# Fitting a minibinder to an L,D-transpeptidase surface

How do you cover a surface where oily aromatic rings lie beside polar side chains and exposed backbone? Burying the rings is favorable, but every polar group stripped of its water needs a new partner. Here a 77-residue minibinder faces that problem on a bacterial L,D-TPase catalytic domain-containing protein.

Target sequence: MKNFIIIFLLTISTSLYARIDKVEVYKSARRLDLISKGEVIKSFDVHLGSVPIGHKEQEGDGKTPEGSYKISWKNEQSQYHKGLLISYPNEADKQRARELGVEPGGAIYIHGMPNSIGKWRYLFWNYTEEEARELVYSFLNNFDWTQGCVAVTNAEIDEIFGLVREGTPIELFP

Starting binder: MSDSDSEDLEKDKKIFILLLSPFVQMKKYSKDDDVPELFSSLLNSTFSEETLIIIRKAIARMVYYMMNDDDDDDADQ

Predicted starting complex, target first:
């Protein structure tokens, strides 16, 4: 009886929550918004590619895409905790890359923080693994540090991952 | 990794360490809540946008090298 009531209440709670039907990223504001029926439900601060101004045109340019896309896949086993794949390159991006004679790139996600500090561990010989990771995360939070992805914290990507479905439209503005 | 990439890695490492060291010192001897904002403000007031682009590229490459050194190179960060 108590287990059914708890399960029922959890089901009602999730069914009353407004469905996220669009994601919007405002690059100049470093903001990601979750939208339901035209209303902003939740907002997150983000970090972008190392060249944060301008639309991505080729692999390695450090730019974050601009324009209309979809969340095409969800990765629970990301090297950056979790990721939502953005459908860059679209057909226009591919055409532009062909005109330029370059590869458009890909694998542009909304994702969390690095799972490992790897080689950086020896720089933190007098810290625990957890302390070292926290320092690295805090340091990275001062920069647009990706090669084009949209980075948030691990707690934030857990929330976004739980609320956003595969196929959800995403729009990235300058 | 080419010889050109190896030289870029050493340059990126120097840039990374030169910024990380004072950041760690600020975290160690300052109020933790304020350090990221103070550090970011200091960077922006000290360096031109052109220089900040160089710094961000170095940081991005260092994160990639740390995460994907010979293990996995299929992620575009």
């Amino acid at each position: 009886m108590k287990n059914f009531i708890i399960i029922f209440l959890l089901t009602i709670s999730t069914s009353l929550y407004a469905r996220i039907d669009k994601v919007e990223v405002y690059k100049s504001a470093r903001r990601l918004d979750l939208i339901s029926k035209g209303e902003v439900i939740k907002s997150f601060d983000v970090h972008l590619g190392s060249v944060p101004i301008g639309h991505k045109e080729q692999e390695g340019d450090g730019k974050t895409p601009e324009g209309s896309y979809k969340i095409s896949w969800k990765n629970e086993q990301s090297q950056y905790h979790k990721g939502l794949l953005i459908s860059y390159p679209n057909e226009a991006d591919k055409q532009r890359a062909r005109e330029l004679g370059v590869e458009p790139g890909g694998a542009i996600y909304i994702h969390g923080m690095p799972n490992s500090i790897g080689k950086w561990r020896y720089l933190f010989w007098n810290y625990t693994e957890e302390e070292a990771r926290e320092l690295v995360y805090s340091f990275l939070n001062n920069f647009d540090w990706t090669q084009g992805c949209v980075a948030v914290t691990n707690a934030e990507i857990d929330e976004i991952f739980g609320l956003v479905r595969e196929g959800t439209p995403i729009e990235l503005f300058p | 990794m080419s010889d050109s990439d190896s030289e870029d890695l050493e340059k990126d490492k120097k840039i990374f360490i030169l910024l990380l060291s004072p950041f760690v010192q600020m975290k160690k001897y300052s109020k933790d809540d304020d350090v990221p904002e103070l550090f970011s403000s200091l960077l922006n007031s000290t360096f031109s946008e052109e220089t900040l682009i160089i710094i961000r590229k170095a940081i991005a490459r260092m994160v990639y090298y740390m995460m994907n050194d010979d293990d996995d190179d299929d992620a575009d960060q």

Every structure and binding outcome here is a computed prediction, and none is measured.

At the start, binder helix 1 lies across target W120, F124 and F139, helix 2 meets target N142 and F143, and helix 3 runs from target S50 toward W120. Each candidate is made from, and compared with, the best design so far, which we call the parent. Replacements are always in the binder.

## 1. P36->S

If you try P36->S, what do you anticipate for binding? The prediction is an improvement, and this candidate becomes the parent.

Proline and serine alike only graze target S138 and N142 from helix 2, while binder D69 loses contact with target K119. These contacts do not explain the gain. Perhaps the helix benefits from shedding proline's backbone constraint.

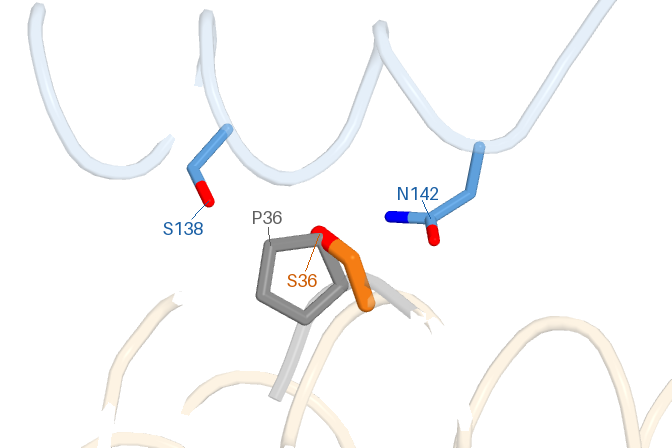
P36->S beside target S138 and N142, with the old side chain gray, the new one orange and target residues blue. Here and below, any dashes link polar atoms that lie close in one sampled model; some don't hold up in repeat predictions, and the text doesn't count them.

## 2. L43->K + F47->K + M66->F

After L43->K + F47->K + M66->F, how well does the binder bind? Far less well, by prediction, so the parent stays.

In the parent, L43 rests against target F143, M66 meets target W120, and loop residue F47 has no lasting target contact. The candidate cannot be placed reliably. Trading two hydrophobic side chains for charges is a plausible cause, though the blame cannot be apportioned.

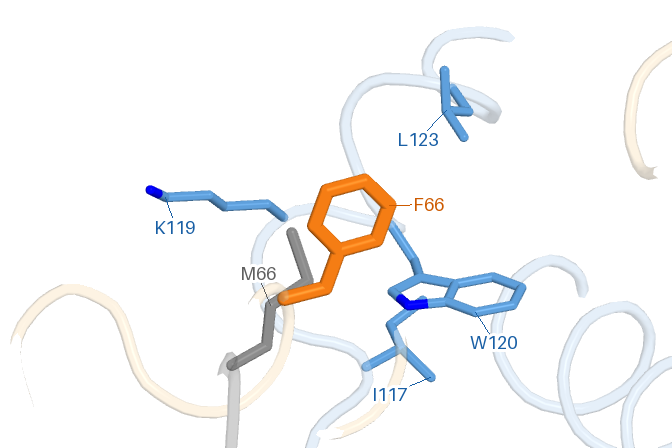
M66->F with target I117, K119, W120 and L123.

## 3. R56->N + D74->T + D76->N

Is R56->N + D74->T + D76->N predicted to give the better binder? No, a comparable one, and it is not carried forward.

In helix 3, binder R56 hydrogen-bonds to the backbone of target S50 and touches target P52 and D144. Asparagine gives up P52 but bonds to the backbones of both S50 and D144, which may compensate. Binder A60 also gains contact with target W145. Tail positions 74 and 76 find no steady partner before or after.

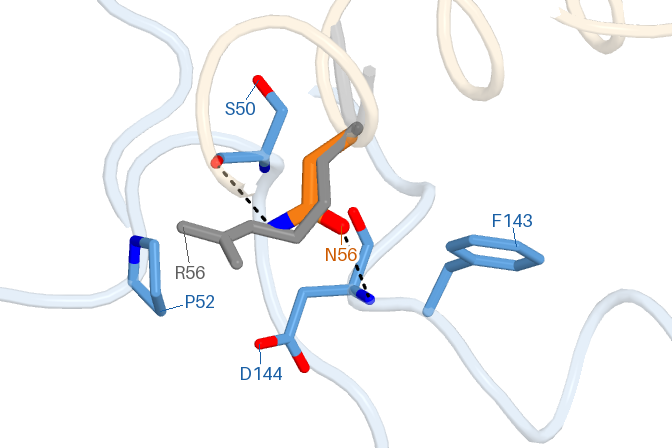
R56->N with target S50, P52, F143 and D144.

## 4. F23->K + L43->M + D76->K

Can you tell me whether F23->K + L43->M + D76->K improves on the parent? No, it is predicted to be a large step backward.

Binder F23, in helix 1, lies against target S138 and F139, and lysine holds neither. Binder residue 43 moves from target F143 to F139 and N142, while binder K76 just brushes target G106. The whole binder shifts, taking its F16 and L19 off target F139. The missing ring may be responsible, but that replacement is not isolated here.

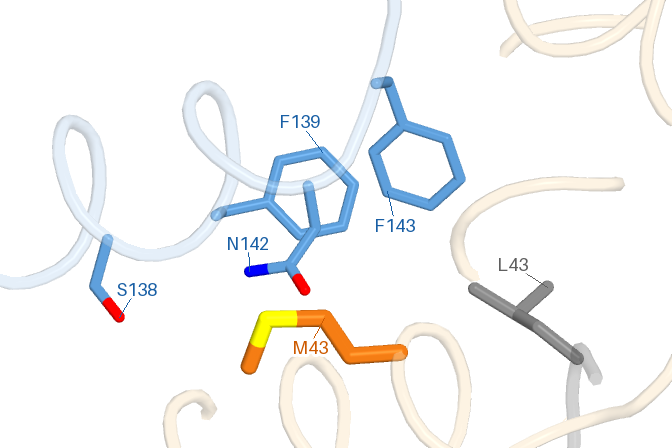
L43->M with target S138, F139, N142 and F143, the old binder overlaid on the new pose.

## 5. F23->T + R56->Y + M67->S

Consider F23->T + R56->Y + M67->S. Does it raise, lower or preserve binding? It sharply lowers predicted binding.

In the parent, F23 covers target F139, R56 bonds to target S50, and loop residue M67 meets target Q79, Y80 and P114. No trustworthy arrangement emerges for the candidate, possibly because separate parts of the interface are disturbed at once.

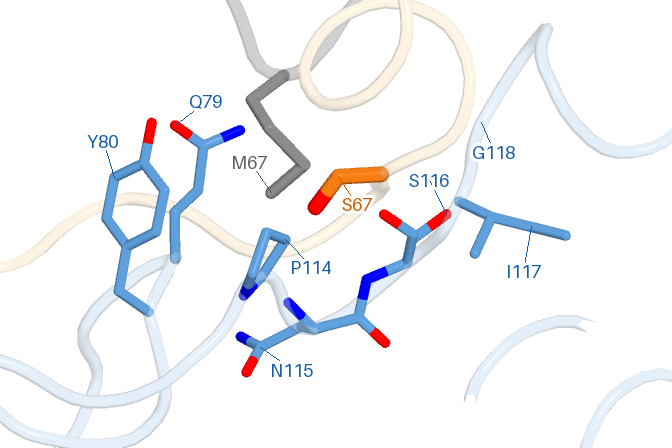
M67->S with target Q79, Y80 and P114, the candidate overlaid on the parent's pose.

## 6. F39->Y + I55->V + A60->K

What would you expect from F39->Y + I55->V + A60->K? The prediction is a steep decline.

Binder F39 contacts target F139, N142 and F143, and binder I55 also meets F143. Binder A60 skims target S50, W145, T146 and Q147. The new complex is too uncertain to read, but a long, charged lysine may not fit where alanine sits. The added hydroxyl and shorter valine could also spoil the packing around target F143.

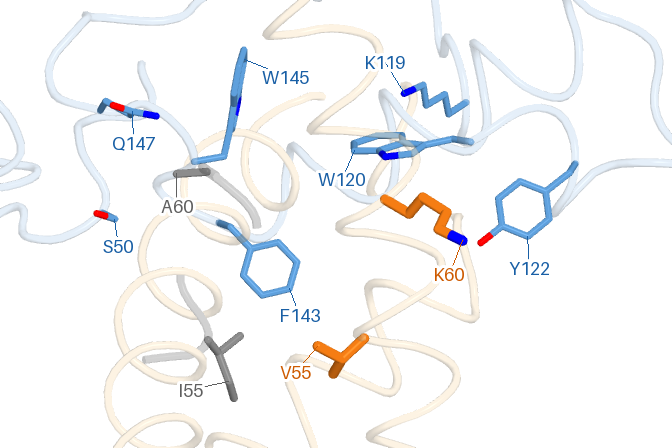
A60->K + I55->V with target S50, F143, W145 and Q147, the candidate overlaid on the parent's pose.

## 7. L43->K

With L43->K alone, how well does the binder bind? Probably less well, according to the prediction, so the parent stands.

Lysine still reaches target F143 and adds a hydrogen bond to the backbone of target N142, but binder S40 loses its own bond to N142. Binder R56 trades its bond to target S50 for a salt bridge with target D144, near the like charge of target R30. Leucine seems the more suitable neighbor for the F143 ring.

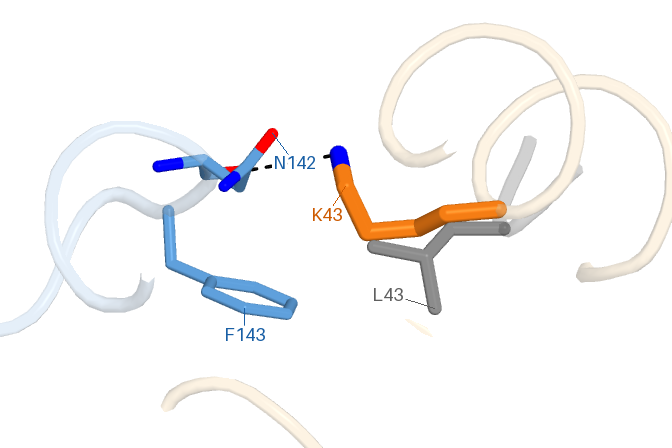
L43->K with target N142 and F143.

## 8. A60->N + N68->G + Q77->E

Is A60->N + N68->G + Q77->E predicted to bind better? No, far worse, with no dependable placement on the target.

In the parent, A60 lightly touches the target loop around W145, N68 grazes target Q79, and Q77 has no stable partner. Such faint contacts explain little. Crowding at position 60 is one possibility, alongside a floppier loop or extra charge in an already acidic tail.

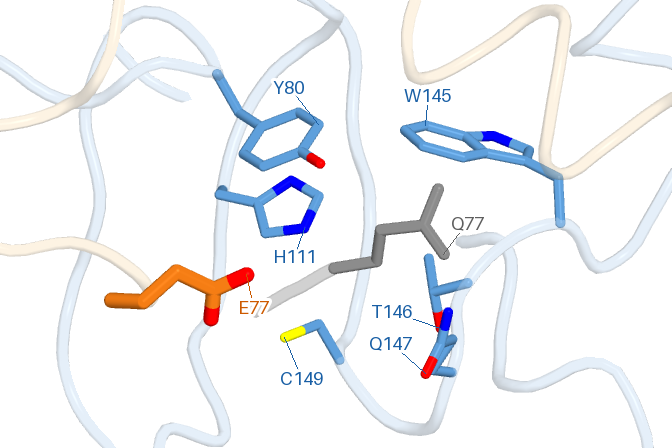
Q77->E with target Y80, W145, T146 and Q147, the candidate overlaid on the parent's pose.

## 9. M62->Y

Would you say M62->Y improves on the parent? No, the two are predicted to be roughly equal, and methionine stays.

Either side chain leans on target W120 from helix 3. Elsewhere, binder L20, V24 and M67 gain contacts with target W120, F124 and S116, respectively, while binder I55 and I59 lose theirs with target F143 and F139. The gains and losses may cancel.

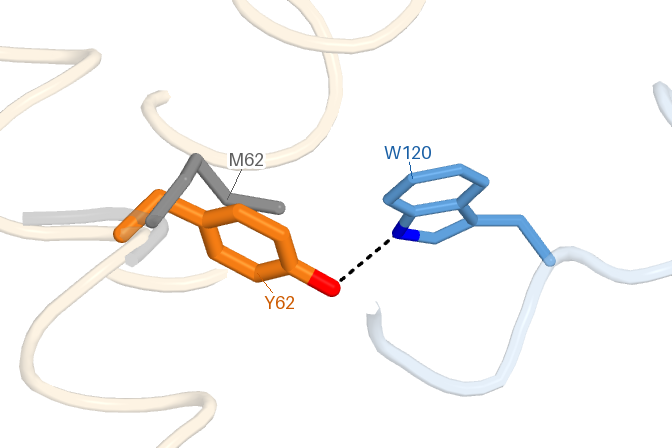
M62->Y with target W120.

## 10. M67->F

Take M67->F. Does binding rise, fall or hold? It is predicted to hold, and the parent is retained.

Phenylalanine keeps target P114 but leaves target Q79 and Y80 for S116, I117 and W120, giving up a backbone hydrogen bond with Q79. Binder A60 also settles against target W145. This loop position apparently has alternative resting places of similar value.

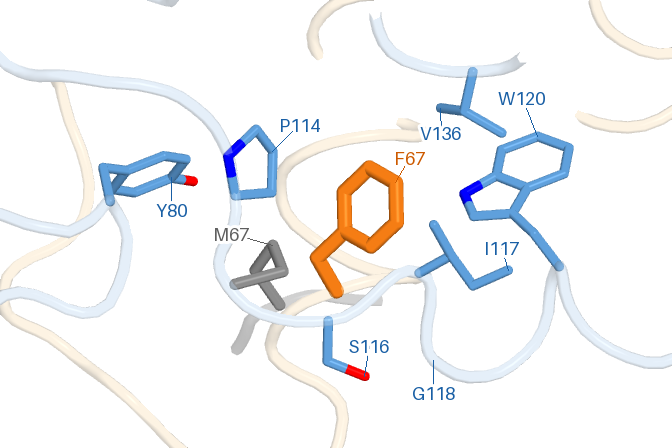
M67->F with target Y80, P114, S116, I117 and W120.

## 11. S36->N + I59->Y + A60->V

If you try S36->N + I59->Y + A60->V, what do you anticipate? A large decline is predicted.

Binder I59 sits against target F139, whereas binder S36 and A60 make only glancing contacts. The candidate has no reliable bound position. Enlarging adjacent residues may hold helix 3 away from the target, though no single replacement can be blamed.

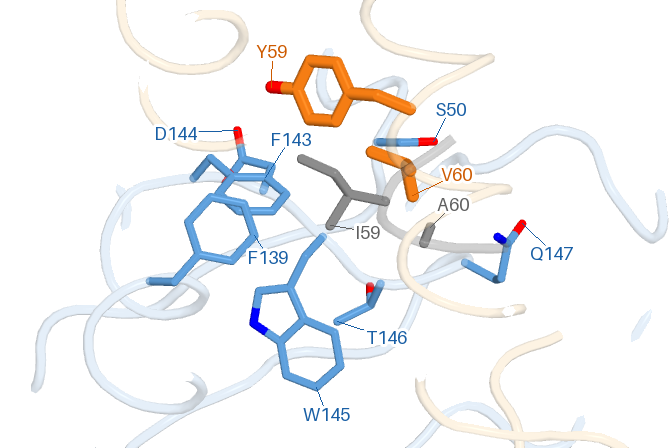
A60->V + I59->Y with target S50, F139, F143 and W145.

## 12. F23->V

After F23->V, how well does the binder bind? Much less well, the prediction says.

Valine still touches target S138 and F139, but binder F39 loses F139. Binder R56 again swaps its bond to target S50 for a salt bridge with target D144, close to target R30. A small, branched side chain probably cannot replace the broad face of a ring, and it also suits a helix less well.

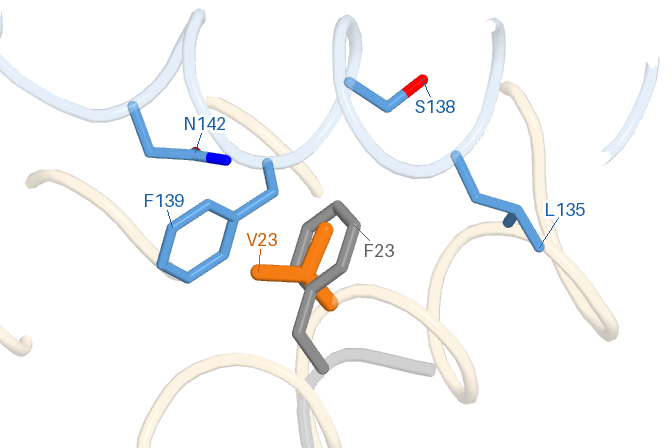
F23->V with target L135, S138, F139 and N142.

## 13. I59->A + A60->L + D72->S

Is I59->A + A60->L + D72->S the better binder? No, it is predicted to be much worse, and its placement is uncertain.

Alanine shortens the side chain that meets target F139, leucine adds bulk beside target W145, and binder D72 has no steady contact to lose. Every candidate that enlarges A60 fares badly, which suggests limited room, but each carries other replacements too.

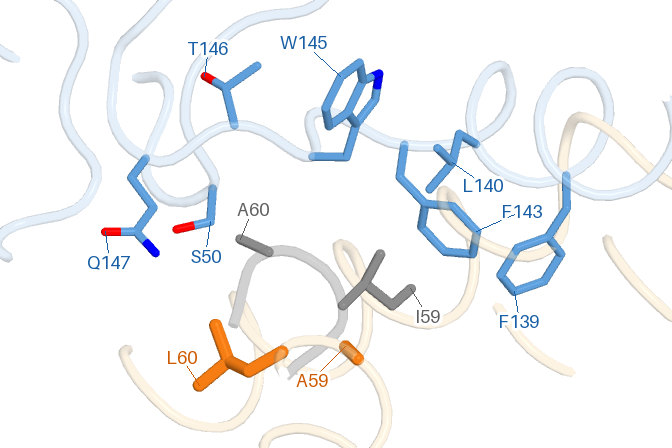
A60->L + I59->A with target F139, F143, W145 and Q147, the candidate overlaid on the parent's pose.

## 14. K27->E + K28->A + A75->G

Can you tell me whether K27->E + K28->A + A75->G is an improvement? No, the prediction is a major setback.

In helix 1, binder E27 keeps lysine's contact with target L135 and adds a hydrogen bond to target S138. Binder A28 newly brushes target Y127, and position 75 stays unengaged. Binder S40 loses its bond to target N142, but the contacts hardly account for so large a drop.

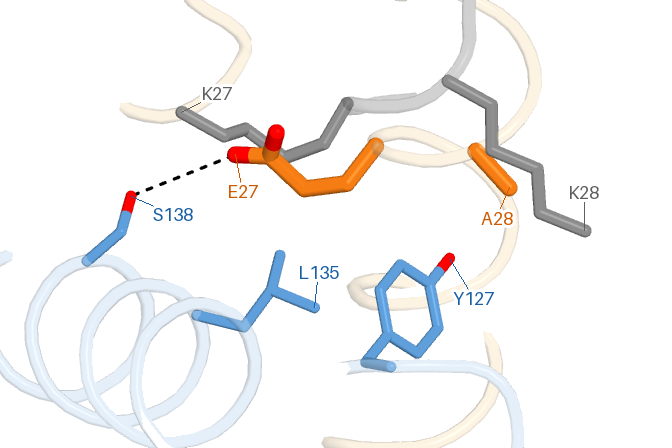
K27->E + K28->A with target Y127, L135 and S138.

## 15. F23->M

Consider F23->M. Does it raise, lower or preserve binding? It lowers predicted binding greatly.

Methionine touches target S138 and F139 just as phenylalanine does, so the contacts offer no explanation. Since valine also fares badly here, we can infer that hydrophobicity is not enough, and that a flat, rigid ring matters beside target F139.

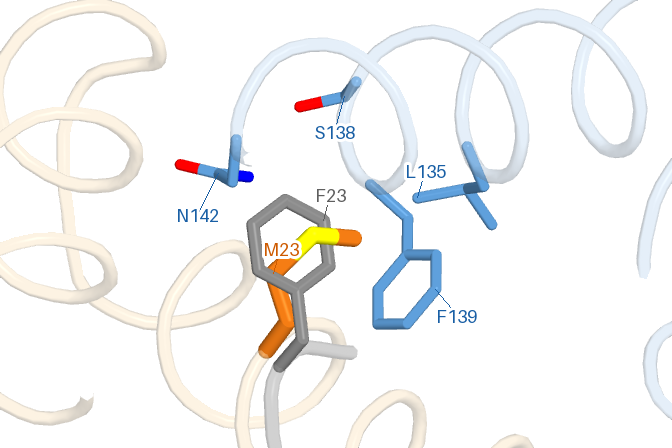
F23->M with target L135, S138, F139 and N142.

## 16. I53->L + M66->F + D76->N

What would you expect from I53->L + M66->F + D76->N? An improvement is predicted, and this candidate becomes the parent.

Binder L53 rests against target V51, which isoleucine only grazes. Binder F66 keeps target W120 and adds packing and a backbone-to-backbone hydrogen bond with target K119. Binder N76 now skims target Y80 and A107. Binder I17, V24 and A60 gain target W120, F124 and W145, respectively, although binder M67 leaves target Q79 and Y80.

A closer fit at both ends of helix 3 may explain the gain, but the credit belongs to the set. The result also points toward the lysines as the trouble in candidate 2, which shares M66->F.

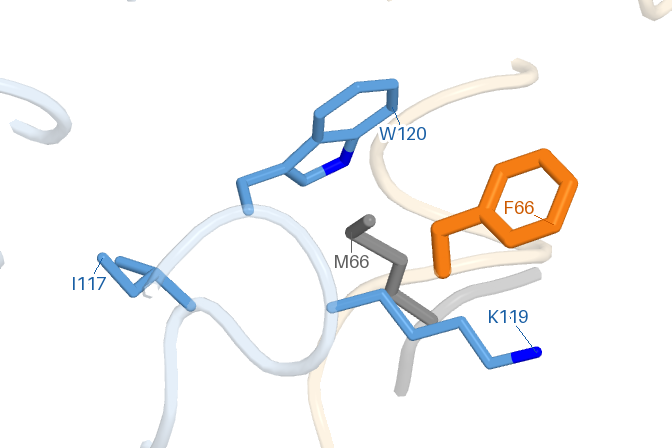
M66->F with target I117, K119 and W120.

## 17. R56->N

After R56->N, how well does this new parent bind? Less well, by prediction, so arginine stays.

Asparagine touches target S50 but loses the hydrogen bond to its backbone and the contact with target D144. Binder L19 gains target F143, but binder I17 and V24 lose their packing, and binder M62 its backbone bond to target W120. In candidate 3, asparagine makes hydrogen bonds of its own, and their absence here may explain the different outcome.

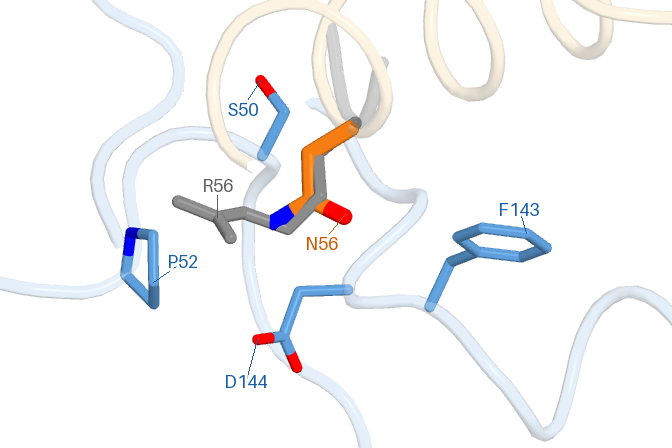
R56->N with target S50, P52, F143 and D144.

## The resulting design

The best design overall is candidate 16, which carries P36->S + I53->L + M66->F + D76->N and is predicted to bind better than the start, with a confidently modelled interface.

Final binder: MSDSDSEDLEKDKKIFILLLSPFVQMKKYSKDDDVSELFSSLLNSTFSEETLLIIRKAIARMVYYFMNDDDDDDANQ

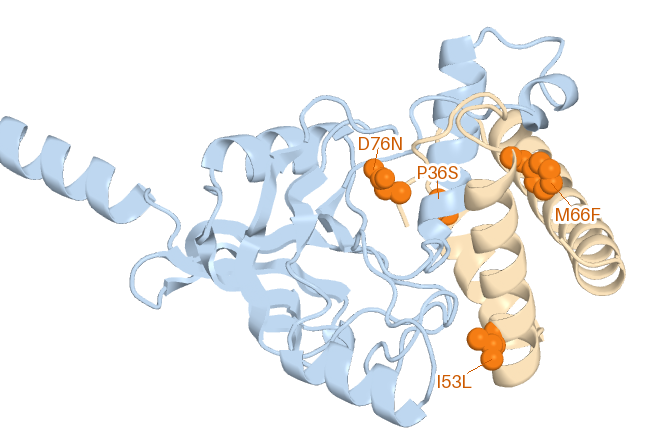
The whole final complex, target pale blue and binder pale orange, with side chains that differ from the start as orange spheres.

So what does this target want? The predictions favor a hydrophobic cover for target F139 and F143, supplied by binder F16, L19, L20, F23, F39, L43, I55 and I59. The clearest preferences are phenylalanine at 23 and leucine over lysine at 43. Beside target W120, binder positions 62 and 67 tolerate methionine or an aromatic ring.

At the binder's edges, the predictions favor serine over proline at 36, a side chain at 56 that hydrogen-bonds to the target's backbone, and L53, F66 and N76 as a group. They argue against removing the ring at 23, placing charge against the target's aromatic patch and, less certainly, enlarging A60.